Antibody edits against complement factor H

The target is complement factor H from Archelosauria, possibly only a domain of it: MIGSRKIECIDGEWTSSPSCIEEEKTCGLPPLITKGSAVNIVHHQYVHGDIVEYECEENYVMTGPKTVNCLSGEWTSLPSCAGKLFR

The starting antibody Fv is: VH: QVQLQQSGPELVRPGVSVKISCKGSGYFSTNQRIHWVKQSHAESLEWIGVIKPSNGETNYNQKFKDKATMTVDISSSTAYLELARLTSEDSAIYYCARSEGADHYMDYWGQGTLVTVSS VL: DIVMTQTPKFLLVSAGDKVTITCKASQSISVYVTWYQQKPGQSPKLLIYYASNRHTGVPDRFTGSGYGTDFTFTISTVQAEDLAVYFCQQGLLYPRTFGGGTKVEIK

Computed backbone of the complex, before any changes:
């Protein structure tokens, strides 16, 4: 159970009852990626709707989304950081 | 070669302000950040805050929010720490340090600037 | 603020000894611990980041491990040049906080 919210599951409908509780799933911390990481981490764990931003280390170029979302206990697609040899 | 060159020692009276500089050896990269750290004695390090030069974003340690102001001059690749209304408790060595990509750790440190507040 | 409790406060060892320093975080910080070395009269120098990764040029004798709240830093065979104060730092949440340091002296 996360936070103080309780959700009852009865035949596809939600109610407030302790007999059927769907826990809000957390994503935990944003995953580390090779040569990059999430910035401005402000929570010990993240919940649905939270957003984090990734940055690559110096001389690495990001591919994929800079912004990553926590959706129902899973992070959306993470970026990757690739080596940069250009001037 | 990463180099952070800090301004020289300051000896000041209580109540004045001081502005310490930290100059990088090249342009600040897009994701580079500059941290400031206070060392009051050999076994006491306190993080003051961090600034991202590319967009001016800051995060301050709340303990220093009314004491310290971090700024950057991008054209000169120089970060600044201003300490206001100094007291003897502000006497310390102040370091700038950088991080790259994210600000979870500091990979290179300046040589430090000694600030002495005389009674 | 996350408190980093670093032990011991000092060690007196002989060259060749194994040095072990620990840090305990007041709440979980995952792998976001960093270890610094500060030699006399110098600024801190990065040794280990993300608990176990050695920074470029750091000798193999320096290692780190841990996850969550309990972290260990080890010098497998201490050398005379390793005389320094060592600090852990948590980097998960703001403000960043440091352990109280461990002074390592060589007999």
């Amino acid at each position: 159970m996360i936070g103080s919210r309780k959700i009852e599951c009865i035949d596809g409908e939600w109610t407030s009852s302790p007999s059927c509780i769907e826990e809000e799933k957390t994503c935990g911390l944003p995953p580390l990626i090779t040569k990059g990481s999430a910035v401005n981490i402000v929570h010990h764990q993240y919940v649905h709707g939270d957003i984090v931003e990734y940055e690559c280390e110096e001389n690495y170029v990001m591919t994929g989304p800079k912004t990553v979302n926590c959706l129902s206990g899973e992070w959306t697609s993470l970026p990757s950081c690739a080596g940069k040899l250009f001037r | 070669q990463v180099q952070l060159q800090q301004s020289g020692p300051e000896l000041v009276r209580p109540g004045v302000s001081v502005k310490i500089s930290c100059k990088g050896s090249g342009y600040f990269s897009t994701n580079q950040r500059i941290h400031w750290v206070k060392q009051s004695h050999a076994e006491s390090l306190e993080w003051i805050g961090v600034i991202k030069p590319s967009n001016g974003e800051t995060n301050y340690n709340q303990k220093f929010k009314d004491k310290a102001t971090m700024t950057v001059d991008i054209s000169s690749s120089t970060a600044y720490l201003e300490l206001a209304r100094l007291t003897s408790e502000d006497s310390a060595i102040y370091y700038c340090a950088r991080s790259e990509g994210a600000d979870h750790y500091m990979d290179y440190w300046g040589q430090g600037t000694l600030v002495t507040v005389s009674s | 603020d996350i408190v980093m409790t670093q032990t011991p406060k000092f060690l007196l060892v002989s060259a060749g000894d194994k040095v072990t320093i620990t840090c305990k975080a007041s709440q979980s910080i995952s792998v976001y611990v960093t270890w610094y070395q500060q030699k006399p009269g110098q600024s801190p120098k990065l040794l280990i980041y993300y608990a176990s990764n050695r920074h470029t040029g750091v000798p193999d004798r320096f290692t780190g491990s841990g996850y969550g709240t309990d972290f260990t830093f080890t010098i497998s065979t201490v050398q005379a040049e390793d005389l320094a104060v060592y600090f852990c730092q948590q980097g998960l949440l703001y403000p960043r906080t440091f352990g109280g340091g461990t002074k390592v002296e060589i007999k």

The site spans the target's strand residues Ser37, Ala38, Glu55 and Cys56 and nearby loops. It includes nonpolar side chains (Leu29, Pro30, Leu32, Val39, Ile41, Val42), polar ones (Lys35, Asn40, His43, His44) and an acidic stretch (Glu55, Glu57, Glu58).

Antibody residues are marked VH or VL, and numbering runs sequentially along each chain. All structures are predictions, and each outcome comes from comparing computed interfaces, with nothing measured. Each mutant is made from the current lead, initially the starting Fv, and judged against it.

1. What does VH E100T, in CDR-H3, do? The modelled interface improves, and this mutant becomes the current lead. VH Glu100 lies against target Glu58 and hydrogen-bonds to its backbone, bringing like charges together. Threonine keeps these contacts without the charge and also touches target Glu57, which gains a hydrogen bond from VH Tyr105. Reduced repulsion probably contributes.

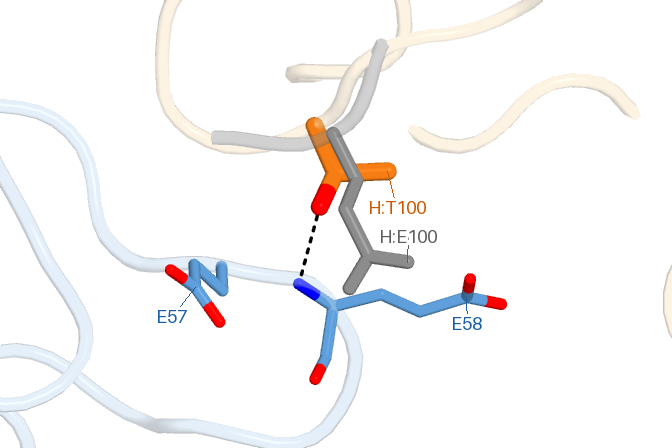
VH E100T with target Glu57 and Glu58, showing the old side chain in gray, the new in orange and target residues in blue. These views use one predicted model apiece and draw its polar contacts as dashes; only those that persist from model to model count as bonds in the text.

2. How does VL Y50W, in CDR-L2, fare? The modelled interface deteriorates, so tyrosine stays. Both rings rest on target Leu32, but tryptophan trades the hydrogen bond to target Ser37 for contact with Glu57. Elsewhere, VH Ala102 meets target Ser37, and VL Gln27 loses its hydrogen bond to target His44. The added packing apparently cannot replace the polar contacts.

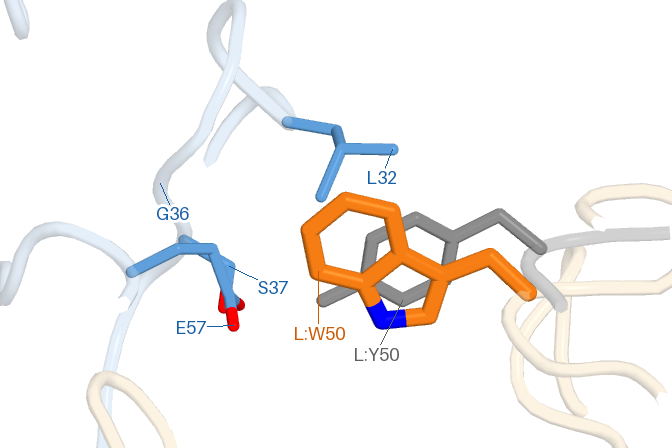
VL Y50W with target Leu32, Gly36, Ser37 and Glu57.

3. What follows from VL L93F, in CDR-L3? The edit improves the modelled interface and joins the current lead. Leucine and phenylalanine both lie along target Ile41, Val42, His43 and His44. With the partners unchanged, the likely gain is a fuller fit of the broad, flat ring against this loop.

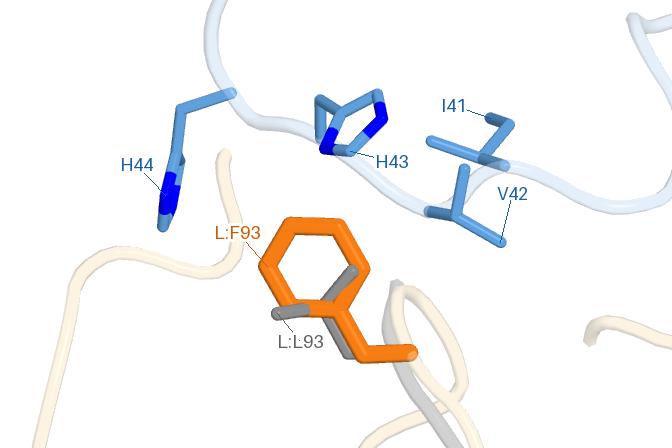
VL L93F with target Ile41, Val42, His43 and His44.

4. What is the effect of VH D103G, in CDR-H3? The modelled interface is essentially unchanged, and the edit is set aside. Neither residue makes lasting contact with the target. VH Ala102 gains contact with target Ser37 while VH Asn31 loses its packing against target Glu55, with little net effect.

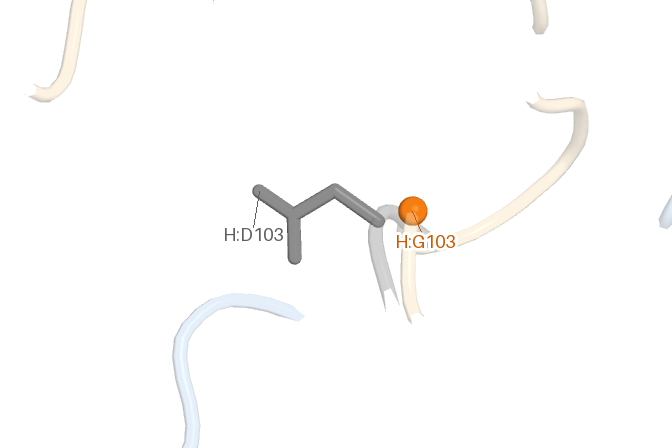
VH D103G, with no target residue near enough to show.

5. What happens with VL S28R, in CDR-L1? The modelled interface holds level, so serine remains. Both residues hydrogen-bond to target His44 through their own backbone, which probably explains why a long, positive side chain adds little.

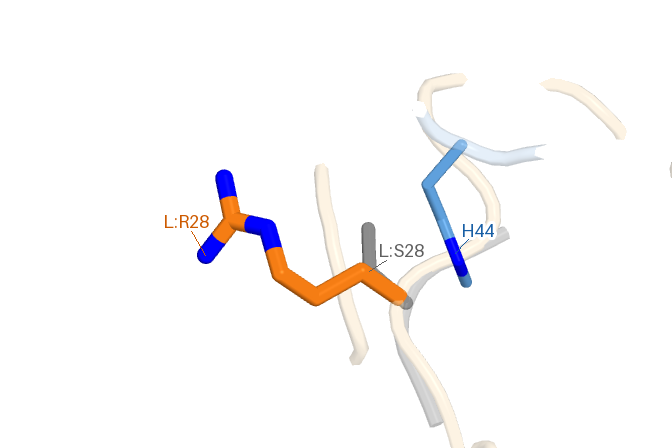
VL S28R with target His44.

6. How does VL Y32N, also in CDR-L1, compare? The modelled interface deteriorates sharply, and the mutant is dropped. VL Tyr32 sits against target Leu32, a nonpolar surface that small, polar asparagine would probably cover poorly. The mutant cannot be placed reliably on the target, so its contacts are unknown.

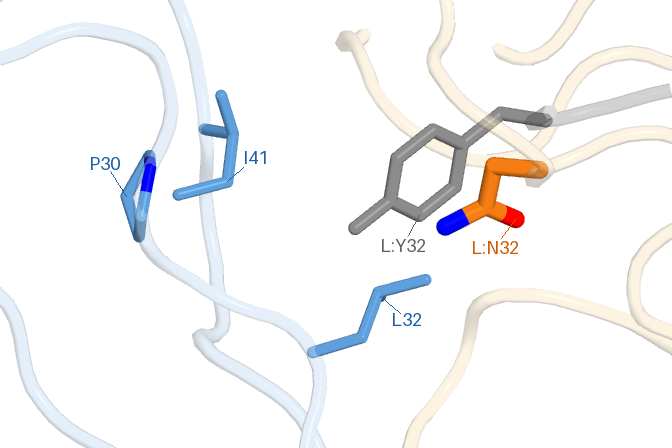
VL Y32N with target Pro30, Leu32 and Ile41.

7. What comes of VH G101A, in CDR-H3? The modelled interface deteriorates greatly, so glycine is kept. VH Gly101 only grazes target Glu55, Cys56 and Glu57, whereas alanine rests against target Val39. Target Glu55 now hydrogen-bonds to VH Thr100 and the backbones of VH Ala101 and Ala102, but loses its salt bridges to VH Arg33 and Lys52. That exchange seems costly.

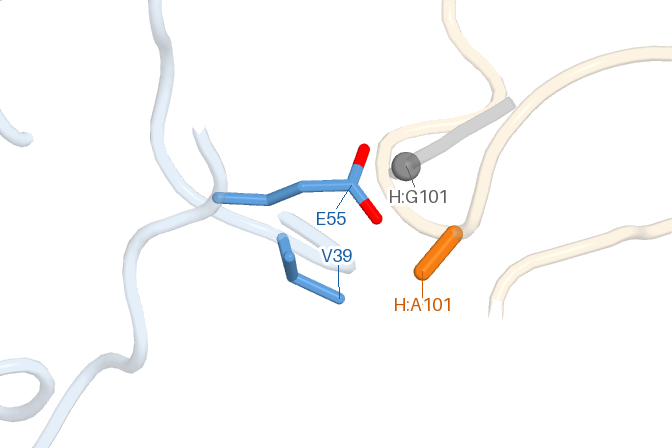
VH G101A with target Val39 and Glu55, the old binder overlaid on the new pose.

8. What about VH G101H at the same position? The modelled interface stays about the same, and the current lead stands. Histidine lies against target Gly36, Cys56 and Glu57. The VH Ala102 backbone gains a hydrogen bond to target Glu55, while VH Thr100 loses its bond to target Glu58. The salt bridges survive, and bulk alone evidently does not explain alanine's result.

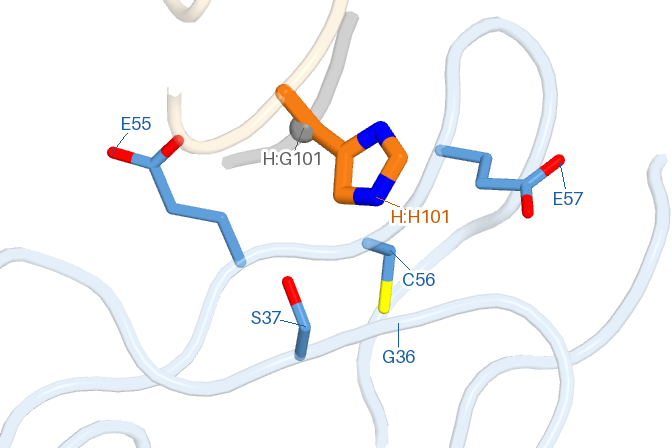
VH G101H with target Gly36, Ser37, Glu55, Cys56 and Glu57.

9. Where does VH S29F, in CDR-H1, leave the design? The modelled interface improves, making this mutant the current lead. Neither residue consistently touches the target. VH Asn31 and Thr100 lose packing against target Glu55 and Glu58 respectively, and VH Asp107 approaches the like-charged Glu58. These contacts do not explain the gain.

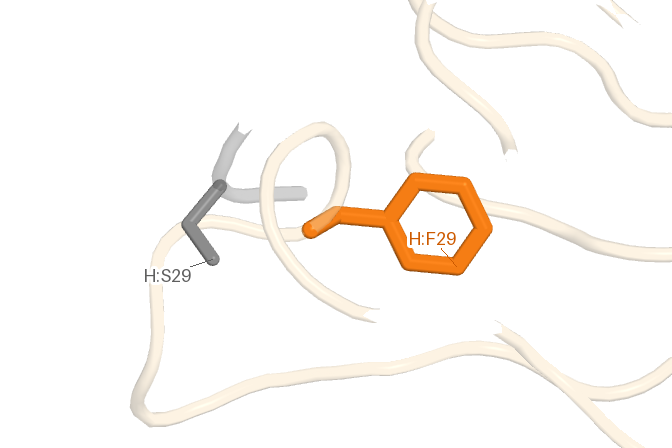
VH S29F, the old binder overlaid on the new pose, with no target residue near enough to show.

10. How does the design respond to VH G101L, in CDR-H3? Its modelled interface deteriorates severely, and the edit is discarded. Where glycine merely brushes the acidic stretch, the backbones of VH Leu101 and Ala102 hydrogen-bond to target Glu55. As with alanine, the salt bridges from VH Arg33 and Lys52 disappear. New contacts, from VL Tyr32 to target Ile41 and VL Tyr49 to target Glu57, seem unable to compensate.

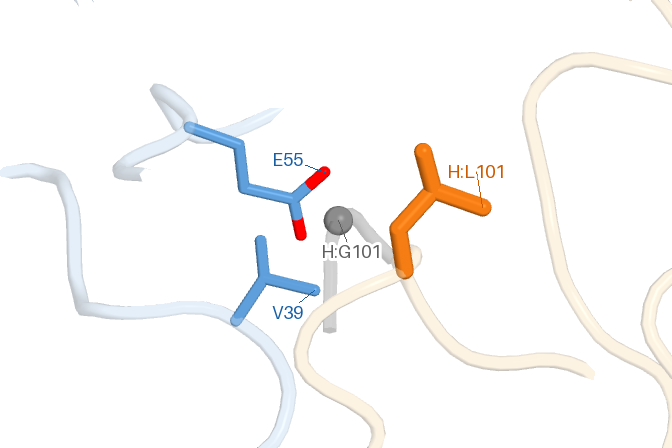
VH G101L with target Val39 and Glu55, the old binder overlaid on the new pose.

11. What does VH Q32H, in CDR-H1, bring? The modelled interface deteriorates steeply, so glutamine stays. Either side chain only skims target Glu58. However, target Glu55 again gives up VH Arg33 and Lys52, here bonding to the VH Gly101 backbone. The harm therefore appears indirect, arising from rearranged contacts nearby.

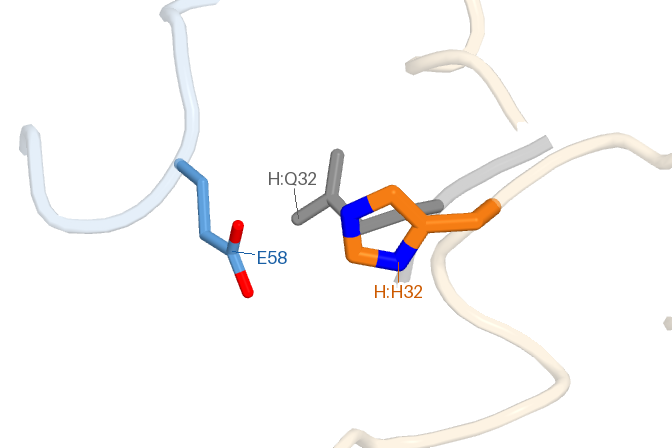
VH Q32H with target Glu58.

12. How does VL F93I, in CDR-L3, turn out? Phenylalanine is retained, because the modelled interface deteriorates greatly. The ring spans target Ile41 through His44, whereas isoleucine reaches only His44. Leucine also spans this stretch, so isoleucine's shape, branched close to the backbone, is a likelier problem than its size.

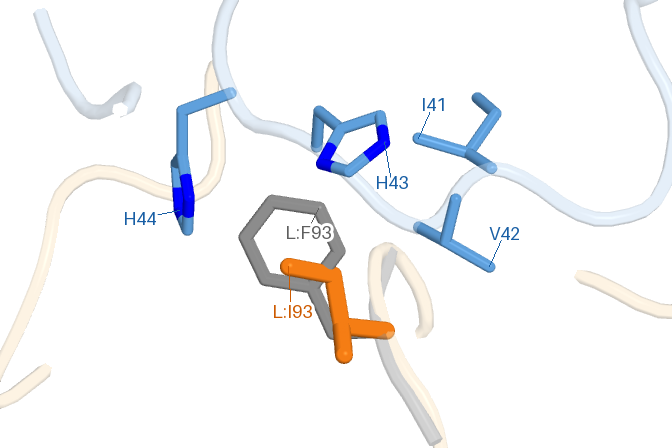
VL F93I with target Ile41, Val42, His43 and His44.

13. What results from VL S28D, in CDR-L1? The modelled interface hardly changes, and the edit is not adopted. Aspartate keeps the backbone hydrogen bond to target His44. Since serine, arginine and aspartate fare alike, charge seems unimportant here.

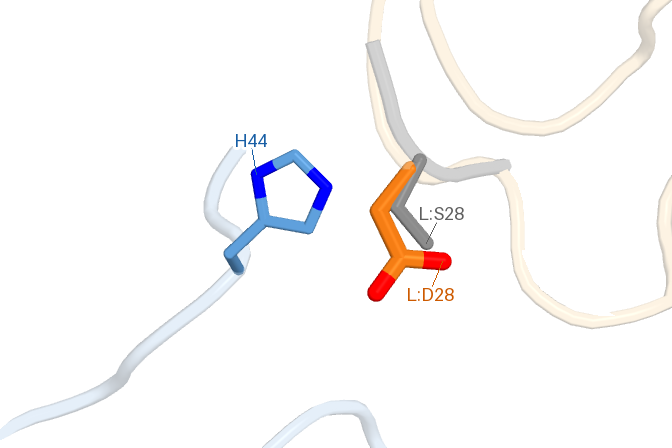
VL S28D with target His44.

14. What does VH Y105S do in CDR-H3? The modelled interface deteriorates sharply, leaving the current lead in place. Tyrosine hydrogen-bonds to target Glu57, while serine finds no stable partner on the target. VH Thr100 also loses its bond to the target Glu58 backbone. Serine has a hydroxyl too, but presumably lacks the reach to use it.

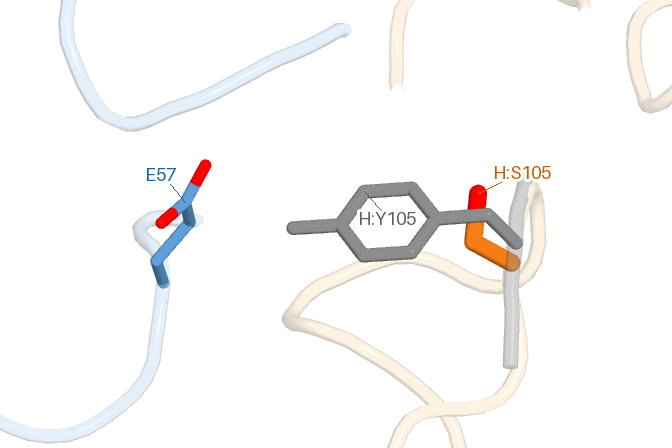
VH Y105S with target Glu57.

15. How does VH H104R, in CDR-H3, fare? The modelled interface deteriorates by a wide margin, and histidine stays. Both residues hydrogen-bond to target Ser37 and the Ala38 backbone and lean on Ile41. Yet VH Thr100, VH Tyr105 and VL Ser28 lose their hydrogen bonds to the target, although VL Gln27 gains one to target His44. Accommodating the longer arginine may pull other contacts out of line.

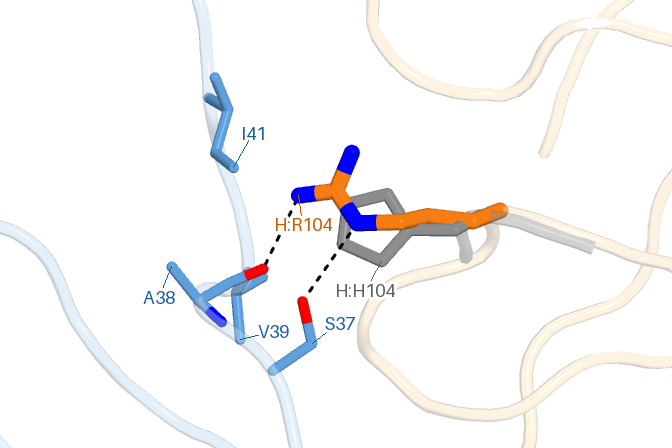
VH H104R with target Ser37, Ala38, Val39 and Ile41.

The best design overall carries VH S29F, VH E100T and VL L93F. Its modelled interface is confidently predicted and greatly improved over the start.

Its sequence is: VH: QVQLQQSGPELVRPGVSVKISCKGSGYFFTNQRIHWVKQSHAESLEWIGVIKPSNGETNYNQKFKDKATMTVDISSSTAYLELARLTSEDSAIYYCARSTGADHYMDYWGQGTLVTVSS VL: DIVMTQTPKFLLVSAGDKVTITCKASQSISVYVTWYQQKPGQSPKLLIYYASNRHTGVPDRFTGSGYGTDFTFTISTVQAEDLAVYFCQQGLFYPRTFGGGTKVEIK

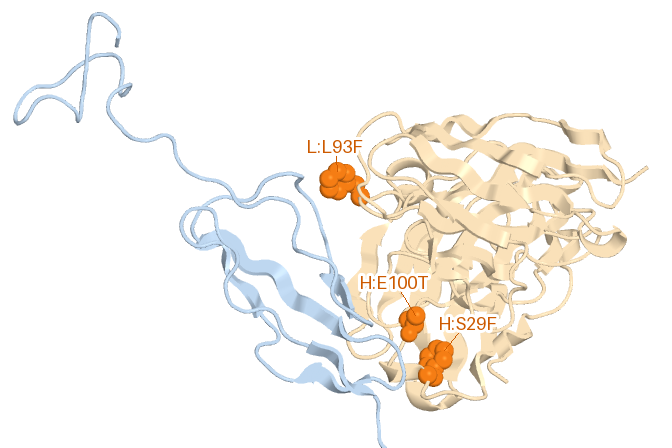
The whole final complex, with the target in pale blue, the binder in pale orange and side chains that differ from the start as orange spheres.

At the target's acidic stretch, the predictions favor positive or neutral polar partners. VH Arg33 and Lys52 pair with target Glu55, VH Arg98 pairs with target Glu58, and VH Tyr105 reaches target Glu57. At VH 100, uncharged threonine is preferred to glutamate.

Across the more nonpolar surface, they favor well-fitted rings and hydrophobic side chains: VL Phe93 along target Ile41 to His44, VL Leu92 against target Leu29 and Ile41, and VL Tyr32 and Tyr50 on target Leu32. Hydrogen bonds accompany this packing, from VL Tyr50 and VH His104 to target Ser37 and from VL Tyr94 to target Asn40. Phenylalanine is also favored at VH 29, for unclear reasons, while VL 28 and VH 103 tolerate the replacements tried.

The predictions argue against small polar replacements for VL Tyr32 or VH Tyr105, and against tryptophan at VL 50, isoleucine at VL 93 and arginine at VH 104. They also disfavor edits that cost target Glu55 its salt bridges, as alanine or leucine at VH 101 and histidine at VH 32 do.